The target is lysozyme, in a sequence that may be one domain of the full protein.

Lysozyme: MPPGELRMGDLGLDLIRHFEGFESEAYQDSVGVWTIGYGHTSNVRSGMVVTDGEAAQLLRGDVRDSAVAVQRRVEVPMLQQEFDALVSWTFNLGQGNLKASTLLKELNAGEHGKVPNEMRRWTRAGGEILDGLVRRRNSEANLWATGELKFDA

Starting binder, a 71-residue minibinder: DEEDPEGDPVQTMVRYAAENGDEDAILDEMASELSNSFARLLYRALKASEERLSPRERRFLEALLRRLRSQ

The predicted pose of the binder on its target:
């Protein structure tokens, strides 16, 4: 399917919700940023409360820019599961890294089969491998390859 | 090509900025399109890399965080 016709599906959103976690009451993260729901930070202030449904809706909005970035930069057909996985990957790593990635170059060359391994490469922050990123990349790569959500311990 | 440093979003963006010139424009673009997930990744990168970031990488990350805080 042409990327421009794809939209983020429930499996991609479920993957993001698994790794972001849910918080019903506004809190300040470790650097003082007001946060609520599934990692939402826009227009958040002390005392705000959201339901799970409201948080899910905020997440759909927060993912939009990443979904648009994937639609615009991928030049080849994708399966829905591939789109969902790449949008999740882009949401976590930023669209600048999508633009700069070998993943995007290989995908646009028609090498869909190389993408899972390219996703798994992105496990470091500041030179250090983070176990949470390893698990997140594995889930994204598995969604891409199989269409199923799998979460490692 | 024989060393593949990809896999670290901060180091990759610093290298990309160095190769493409305008660091301020790249920082502005990143800050204007920052996802909550990416912001948290950047904060974790700063904490995890206290001893491992180059001076250039540290300045880049700090400049990005300043932009995020001033929005």
């Amino acid at each position: 399917m042409p990327p421009g016709e794809l939209r983020m599906g429930d499996l991609g959103l479920d993957l993001i919700r698994h790794f972001e976690g849910f918080e019903s009451e506004a809190y300040q993260d470790s650097v003082g940023v007001w946060t609520i729901g599934y990692g939402h930070t826009s227009n958040v202030r002390s005392g705000m409360v959201v339901t799970d449904g409201e948080a899910a809706q905020l997440l759909r909005g927060d993912v939009r820019d990443s979904a648009v970035a994937v639609q615009r930069r991928v030049e080849v057909p994708m399966l829905q599961q591939e789109f969902d996985a790449l949008v999740s990957w882009t949401f976590n790593l930023g669209q600048g890294n999508l633009k700069a990635s070998t993943l995007l170059k290989e995908l646009n060359a028609g090498e869909h089969g190389k993408v899972p391994n390219e996703m798994r490469r992105w496990t470091r922050a500041g030179g250090e491998i983070l176990d949470g990123l390893v698990r997140r990349r594995n889930s994204e790569a598995n969604l891409w390859a199989t269409g199923e959500l799998k979460f490692d311990a | 090509d024989e060393e593949d440093p990809e896999g670290d979003p901060v180091q990759t963006m610093v290298r990309y900025a160095a190769e493409n010139g305008d660091e301020d424009a790249i920082l502005d673009e990143m800050a204007s399109e920052l996802s909550n997930s990416f912001a948290r990744l950047l904060y974790r990168a700063l904490k995890a890399s206290e001893e491992r970031l180059s001076p250039r990488e540290r300045r880049f990350l700090e400049a990005l965080l300043r932009r995020l805080r001033s929005q």

Every structure and every outcome described here was computed; no affinity was measured, so "stronger" and "weaker" refer to predictions.

## Candidate 1: Glu6 to Gln with Leu53 to Val

Together, the Glu6 to Gln and Leu53 to Val mutations were predicted to leave the binder a stronger binder, and both were carried forward. Residue 6 sits in the binder's N-terminal loop. As Glu, it packed against the target's Ser101, Thr102, Arg121 and Trp122 and hydrogen-bonded to Thr102, but its negative charge also lay near the target's Glu118. Gln kept the bonding to Thr102, added a side-chain hydrogen bond to the backbone of Ala100, and gave up the contact with Arg121. Residue 53, in a loop after helix 3, went from grazing the target's Gly126 as Leu to resting firmly on it as Val. Losing the like-charge clash with Glu118 probably helped, although the two mutations were not tested apart.

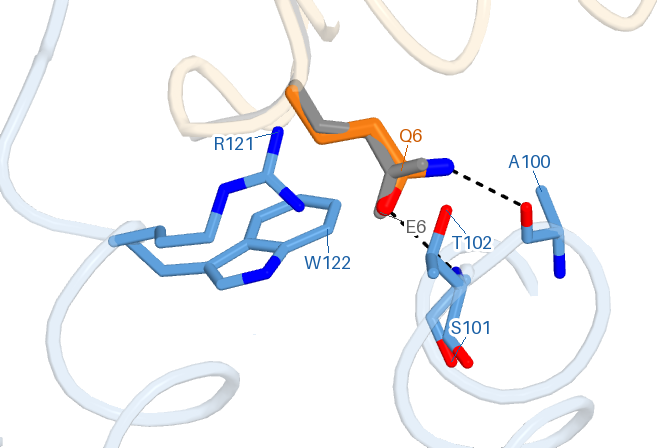
Glu6 to Gln in close-up, with the old side chain in gray, the new one in orange and lysozyme's Ala100, Ser101, Thr102, Arg121 and Trp122 in blue. Each close-up shows one of several predicted models, with close polar atoms joined by dashes; the discussion ignores those that don't recur across predictions.

## Candidate 2: Arg44 to Glu

Once Arg44 to Glu was introduced, the modelled interaction between this binder and lysozyme weakened, so the best design so far kept Arg44. This residue lies on helix 3, where Arg packed against the target's Leu130. Glu still did so despite the reversed charge. The one listed loss was elsewhere: the binder's Tyr16 no longer packed against the target's Ala100. These contacts account for the result only in part, and the effect of the charge itself remains unclear.

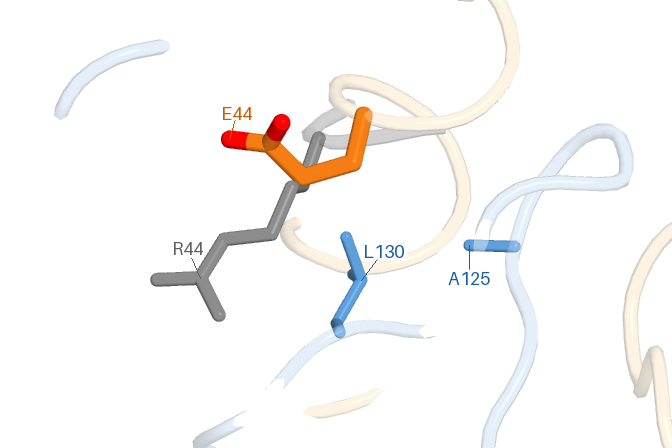
Arg44 to Glu in close-up, with lysozyme's Ala125 and Leu130.

## Candidate 3: Asp8 to Phe with Tyr16 to Arg

The predicted affinity of the Asp8 to Phe, Tyr16 to Arg variant for the target decreased sharply, and neither mutation was kept. Asp8, in the N-terminal loop, had packed against the target's Arg124 and Ala125 while its side chain hydrogen-bonded to the backbone of Gly126 and Gly127. Tyr16, on helix 1, had packed against Lys99 and Ala100. The variant's binding mode could not be modelled with confidence, so its new contacts cannot be read. One plausible reason is that Phe cannot replace the hydrogen bonds Asp8 made, but Arg16 may share the blame.

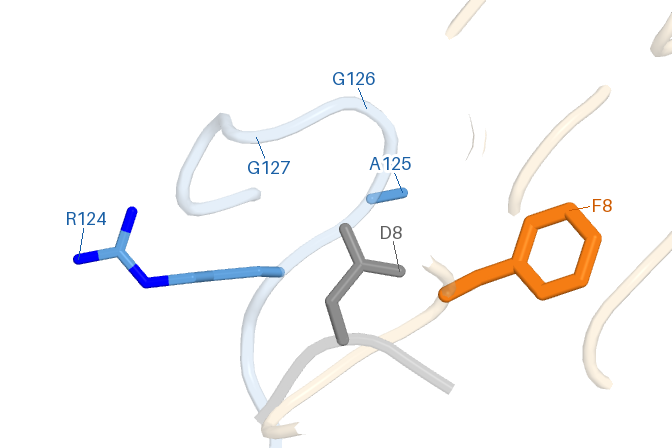
Asp8 to Phe in close-up, with lysozyme's Arg124, Ala125, Gly126 and Gly127.

## Candidate 4: Arg52 to Lys

Engagement of the target by the Arg52 to Lys variant was predicted to persist essentially unchanged. With no gain to carry forward, Arg52 stayed. Near the end of helix 3, Arg52 formed a salt bridge with the target's Glu128. Lys made only loose contact with Glu128 and the neighboring Gly126 and Gly127. Both side chains are positively charged, which may be enough beside an acidic residue, even when the defined salt bridge is lost.

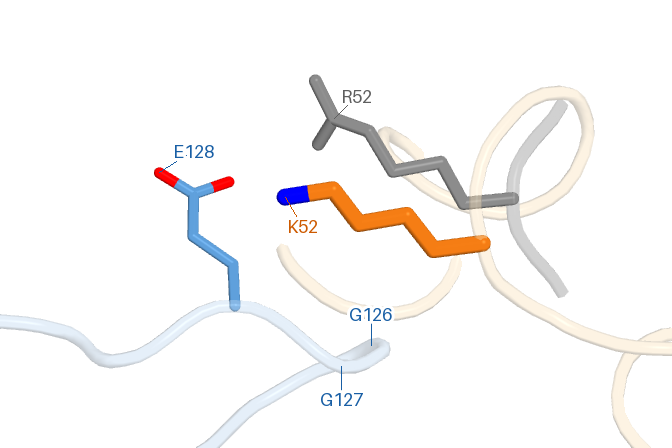
Arg52 to Lys in close-up, with lysozyme's Gly126, Gly127 and Glu128.

## Candidate 5: Phe38 to Tyr

Phe38 to Tyr left the binder an equally good binder, as far as the prediction could tell, and the best design so far retained Phe38. The residue is on helix 3, where Phe packed against the target's Leu93. Tyr touched Leu93 more lightly, along with Asn92 and Asn97. The two side chains are both aromatic and similar in size, which probably explains why the exchange was tolerated.

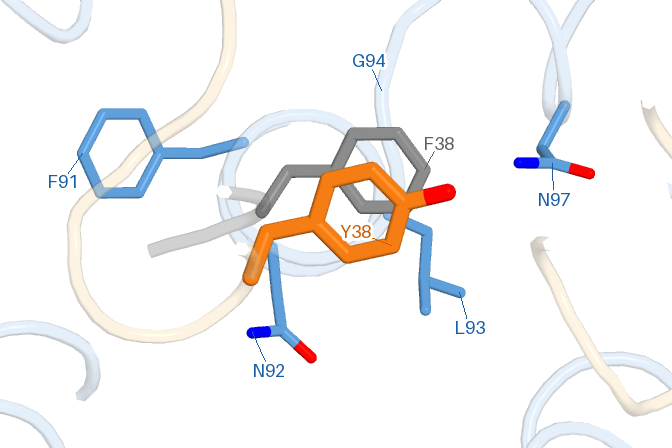
Phe38 to Tyr in close-up, with lysozyme's Phe91, Asn92, Leu93, Gly94 and Asn97.

## Candidate 6: Asn36 to Gln

Once Asn36 to Gln was introduced, the interaction between this binder and the target was expected to persist at about the same strength; Asn36 was kept. At the start of helix 3, Asn36 rested against the target's Gly39. The longer Gln reached Thr35 as well, and residue 36 gained a backbone-to-backbone hydrogen bond with Gly39. Those additions brought no predicted benefit. Since Asn and Gln carry the same amide group, a small difference is unsurprising.

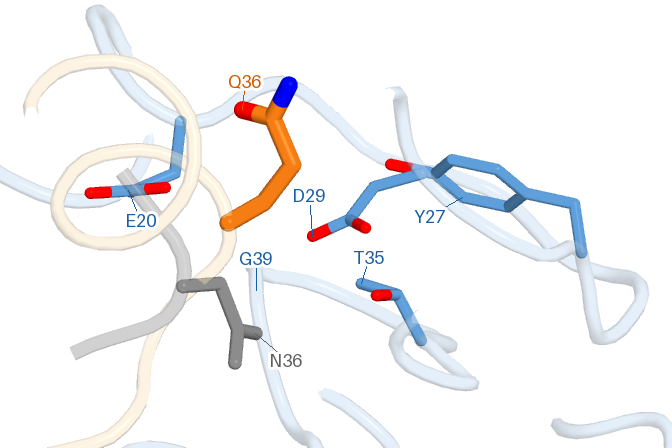
Asn36 to Gln in close-up, the old binder laid onto the new pose, with lysozyme's Glu20, Tyr27, Asp29, Thr35 and Gly39.

## Candidate 7: Glu33 to His with Arg44 to Trp

The predicted affinity of the Glu33 to His, Arg44 to Trp variant for the target was maintained, and neither mutation was adopted. Glu33, on helix 2, packed against the target's Gln95, and His did the same. On helix 3, Arg44 had lain against Leu130; Trp covered both Leu130 and Ala125. The larger aromatic surface therefore brought an extra contact but no overall predicted gain. Because the mutations came together, a small benefit from one could be hiding a small cost from the other.

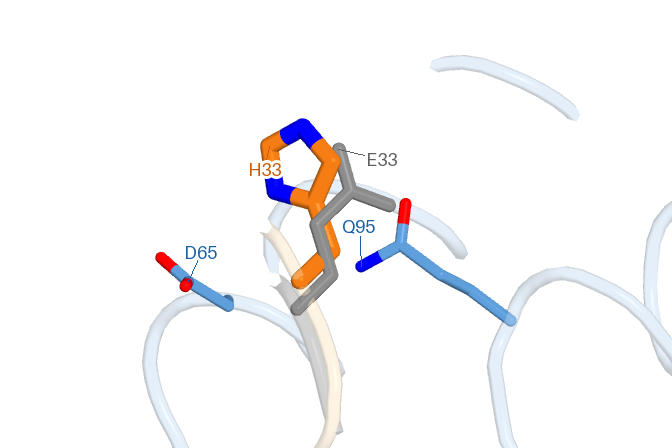
Glu33 to His in close-up, with lysozyme's Asp65 and Gln95.

## Candidate 8: Glu33 to Thr

Engagement of lysozyme by the Glu33 to Thr variant was predicted to hold steady, and Glu33 remained in the best design so far. Here the helix 2 position was tested alone. The shorter Thr lost the packing against the target's Gln95 and made only slight contact with Phe91 and Gly94. That loss had little predicted effect, which suggests that the Gln95 contact contributed modestly at most.

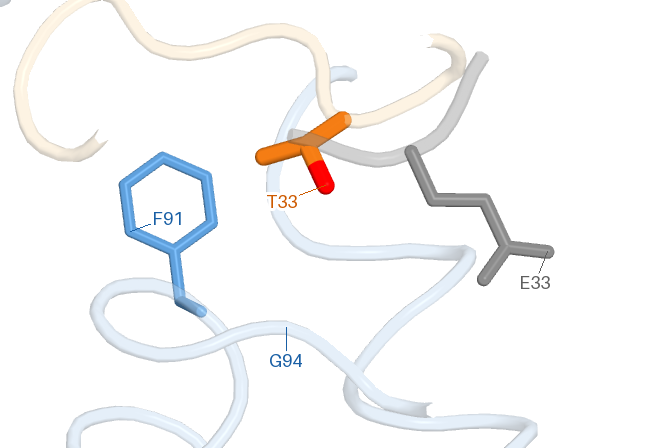
Glu33 to Thr in close-up, the old binder laid onto the new pose, with lysozyme's Phe91 and Gly94.

## Candidate 9: Asp8 to Tyr with Arg40 to Gln

The combination of Asp8 to Tyr and Arg40 to Gln was predicted to leave the binder a much weaker binder, and both original residues stayed. Asp8 had its loop contacts with the target's Arg124 and Ala125 and its hydrogen bonds to the backbone of Gly126 and Gly127. Arg40, on helix 3, had a salt bridge with the target's Glu20. No trustworthy pose emerged for the variant, so what replaced these contacts is unknown. Gln is uncharged and cannot form a salt bridge with Glu20, which may have contributed, but the pair does not show which mutation mattered more.

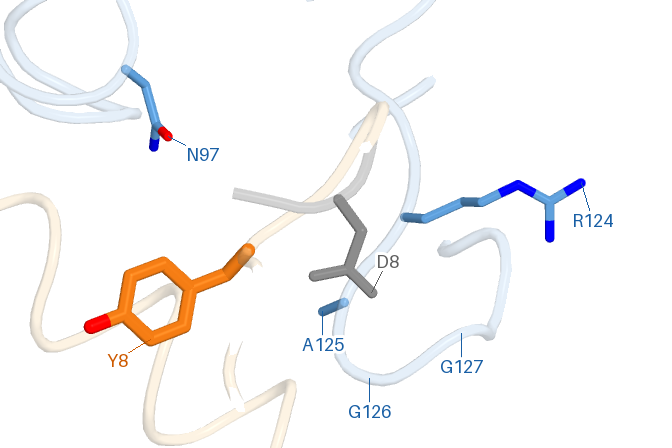
Asp8 to Tyr in close-up, with lysozyme's Asn97, Arg124, Ala125, Gly126 and Gly127.

## Candidate 10: Glu33 to Ile

Once Glu33 to Ile was introduced, the interaction between this binder and the target was predicted to weaken, and Glu33 was kept. Ile actually contacted more of the target at this helix 2 position, packing against Gly94 as well as Gln95. Elsewhere, the binder's Leu65 lost its contact with the target's Val31. A purely hydrophobic side chain may suit the polar Gln95 poorly, whereas His and Thr both retain some polarity.

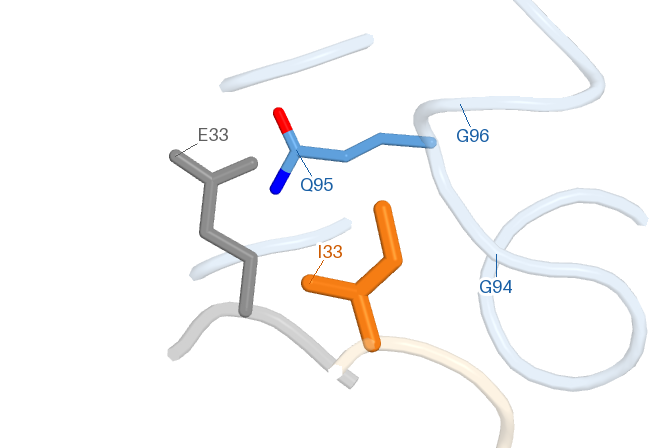
Glu33 to Ile in close-up, with lysozyme's Gly94, Gln95 and Gly96.

## Candidate 11: Arg44 to Glu with Leu68 to Ala

The predicted affinity of the Arg44 to Glu, Leu68 to Ala variant for lysozyme increased, and both mutations joined the best design so far. On helix 3, Glu44 gave up Arg44's packing against the target's Leu130 and only brushed Ala125. Residue 68, on helix 4, had no steady contact with the target before or after. The gains lay elsewhere: the binder's Glu29 formed a salt bridge with Lys99, and Arg40 packed against Gly39 and hydrogen-bonded to its backbone. Some contacts from Gly7, Asp8 and Met13 were lost. Arg44 to Glu alone had been predicted to weaken binding, so Leu68 to Ala may have made the difference, but it was never tested alone and the contacts do not settle the matter.

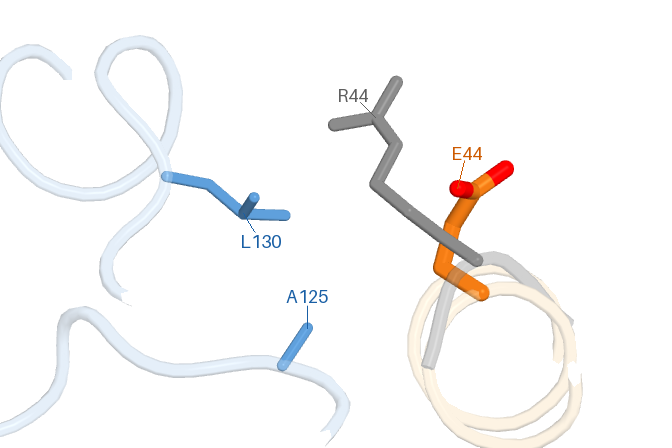
Arg44 to Glu in close-up, with lysozyme's Ala125 and Leu130.

## Candidate 12: Gln6 to Ile with Leu41 to Phe

Engagement of the target by the Gln6 to Ile, Leu41 to Phe variant was predicted to wane severely, and neither mutation was retained. In the N-terminal loop, Gln6 had hydrogen-bonded through its side chain to the backbone of the target's Ala100 and Thr102 while packing against Ser101, Thr102 and Trp122. Leu41, on helix 3, had packed against Leu133. The model of the variant was too uncertain to give reliable contacts. Ile's side chain cannot form hydrogen bonds, a likely handicap at position 6, though the larger Phe41 may also have done harm.

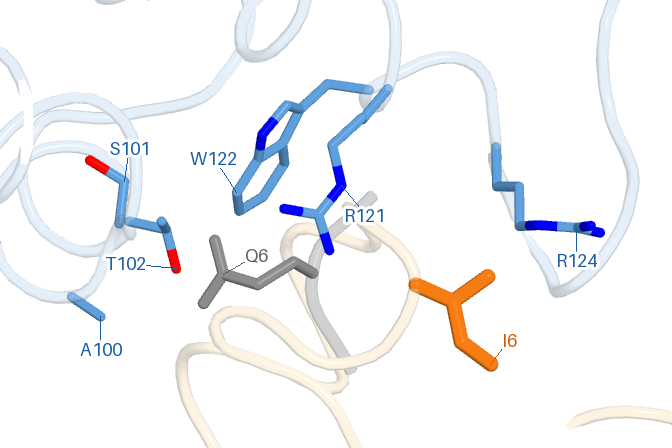
Gln6 to Ile in close-up, the variant laid onto the earlier design's pose, with lysozyme's Ala100, Ser101, Thr102, Arg121, Trp122 and Arg124.

## Candidate 13: Gln6 to Glu with Tyr16 to Ile

Gln6 to Glu and Tyr16 to Ile together were predicted to leave the binder a weaker binder, so Gln6 and Tyr16 remained. Glu6 gained a salt bridge with the target's Arg121 and kept its bonding to Thr102, but it lost the hydrogen bond to the backbone of Ala100 and again placed a negative charge near Glu118. On helix 1, Tyr16 had hydrogen-bonded to Lys99 and packed against Lys99 and Ala100; Ile kept only the Ala100 contact. Ile's inability to replace the hydrogen bond to Lys99 is one likely cause, but the two effects cannot be separated.

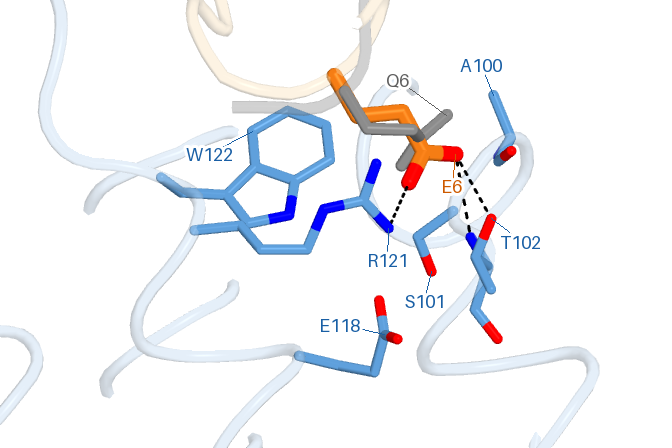
Gln6 to Glu in close-up, with lysozyme's Ala100, Ser101, Thr102, Glu118, Arg121 and Trp122.

## Candidate 14: Met13 to Phe

Once Met13 to Phe was introduced, the modelled interaction between this binder and the target weakened greatly, and Met13 was kept. Both side chains packed against the target's Asn97 from helix 1. The damage appeared among the neighbors: Pro9 lost its backbone hydrogen bond to Asn97, Thr12 its contact with Trp122, and Tyr16 its packing against Lys99. Phe's rigid, bulky ring may fit less easily here than flexible Met, disturbing the residues around it.

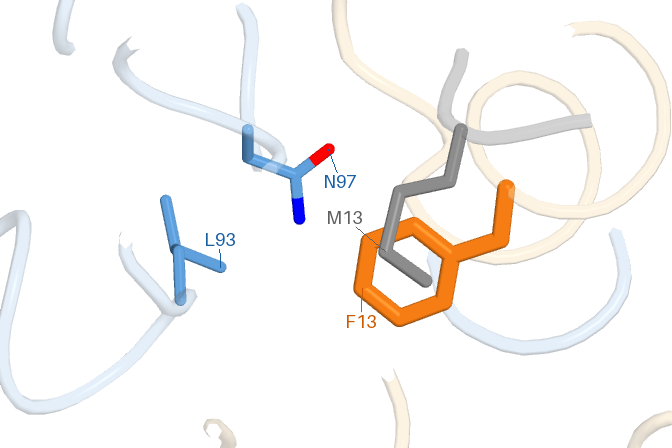
Met13 to Phe in close-up, with lysozyme's Leu93 and Asn97.

## Candidate 15: Met13 to Leu with Leu41 to Asn

The predicted affinity of the Met13 to Leu, Leu41 to Asn variant for the target decreased markedly, and both mutations were dropped. Leu13 packed against the target's Asn97 and also Gly96, so its own contacts looked sound. On helix 3, Asn41 merely skimmed Leu130 and Leu133, where Leu41 had packed against Leu133. Phe38 also lost its contact with Gly94, and Arg40 its contacts with Gly39. Polar Asn is probably a poor partner for hydrophobic Leu133, but a cost from Leu13 cannot be excluded.

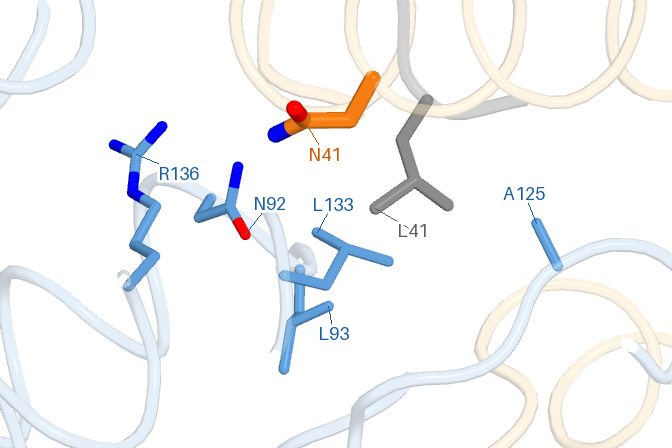
Leu41 to Asn in close-up, with lysozyme's Asn92, Leu93, Ala125, Leu133 and Arg136.

## Candidate 16: Val10 to Phe

Engagement of lysozyme by the Val10 to Phe variant was predicted to intensify, and the mutation was carried forward. Val10, on helix 1, had made no steady contact with the target, whereas Phe packed against Ala125. The binder's pose also shifted. Gly7 regained a backbone-to-backbone hydrogen bond with Thr123, and Asp8 regained packing against Ala125 and a side-chain hydrogen bond to the backbone of Gly126. In exchange, Glu29 lost its salt bridge with Lys99, Glu33 its packing against Gln95, and Ser35 its hydrogen bond to the backbone of Phe91. The added hydrophobic surface against Ala125 probably contributed to the gain.

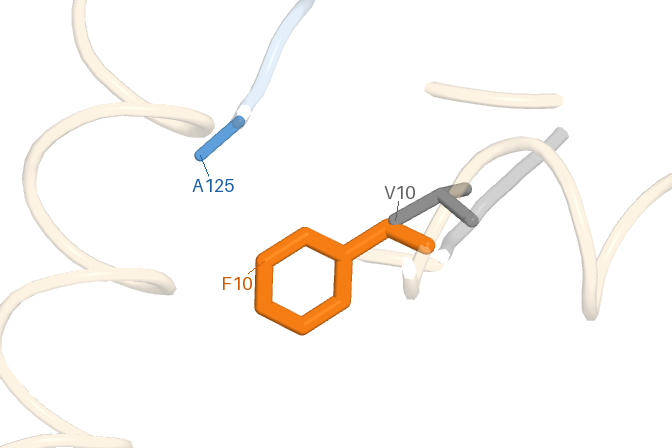
Val10 to Phe in close-up, with lysozyme's Ala125.

## The final design

The last candidate was the best overall, with a predicted interaction far stronger than that of the starting binder. It carries Glu6 to Gln, Val10 to Phe, Arg44 to Glu, Leu53 to Val and Leu68 to Ala.

Final binder: DEEDPQGDPFQTMVRYAAENGDEDAILDEMASELSNSFARLLYEALKASEERVSPRERRFLEALLRRARSQ

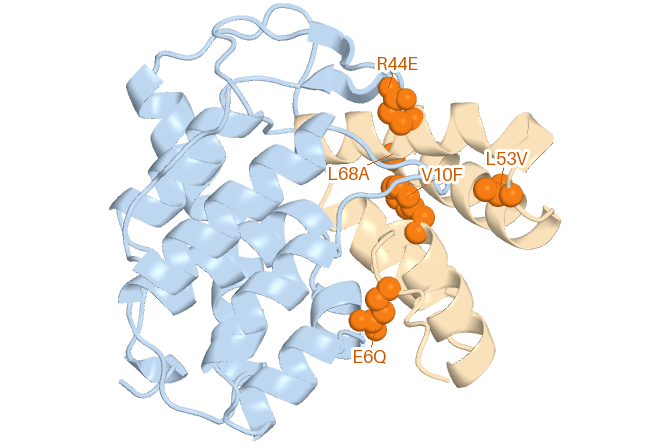
The whole final complex, with lysozyme in pale blue, the binder in pale orange and the side chains that differ from the start shown as orange spheres.

## What lysozyme wants from a binder

The predictions favor a polar N-terminal loop on the binder, set against the target's residues 100 to 102 and 121 to 127. Position 6 appears to need a side chain that can hydrogen-bond. Neutral Gln is favored over Glu, which sits near the target's Glu118, and over Ile, though each comparison included a second mutation. Asp8 is best left alone: both aromatic replacements accompanied large predicted losses, again with partner mutations.

On helix 1, the predictions favor Phe at position 10, against Ala125, and flexible Met at position 13, where Phe alone was strongly disfavored. Tyr16 pairs aromatic bulk with a hydrogen bond to Lys99; variants with Arg or Ile there fared worse, but never in isolation.

On helix 3, a hydrophobic Leu at position 41 suits the target's Leu133, although its replacements were tested only in pairs. Arg40 can pair with Glu20, and its loss is a risk, not a proven fault. Position 38 accepts either Phe or Tyr, position 36 either Asn or Gln, and position 52 either Arg or Lys. Position 33, on helix 2, tolerates Glu or Thr, and probably His, but Ile is disfavored. Position 44 depends on context: Glu was unfavorable alone, yet part of a favorable pair with Ala68.

Overall, the predictions favor hydrogen-bonding side chains along the polar loops and hydrophobic ones against Ala125 and Leu133. They advise against placing negative charge near Glu118, bulky aromatics at positions 8 and 13, or a polar side chain at position 41.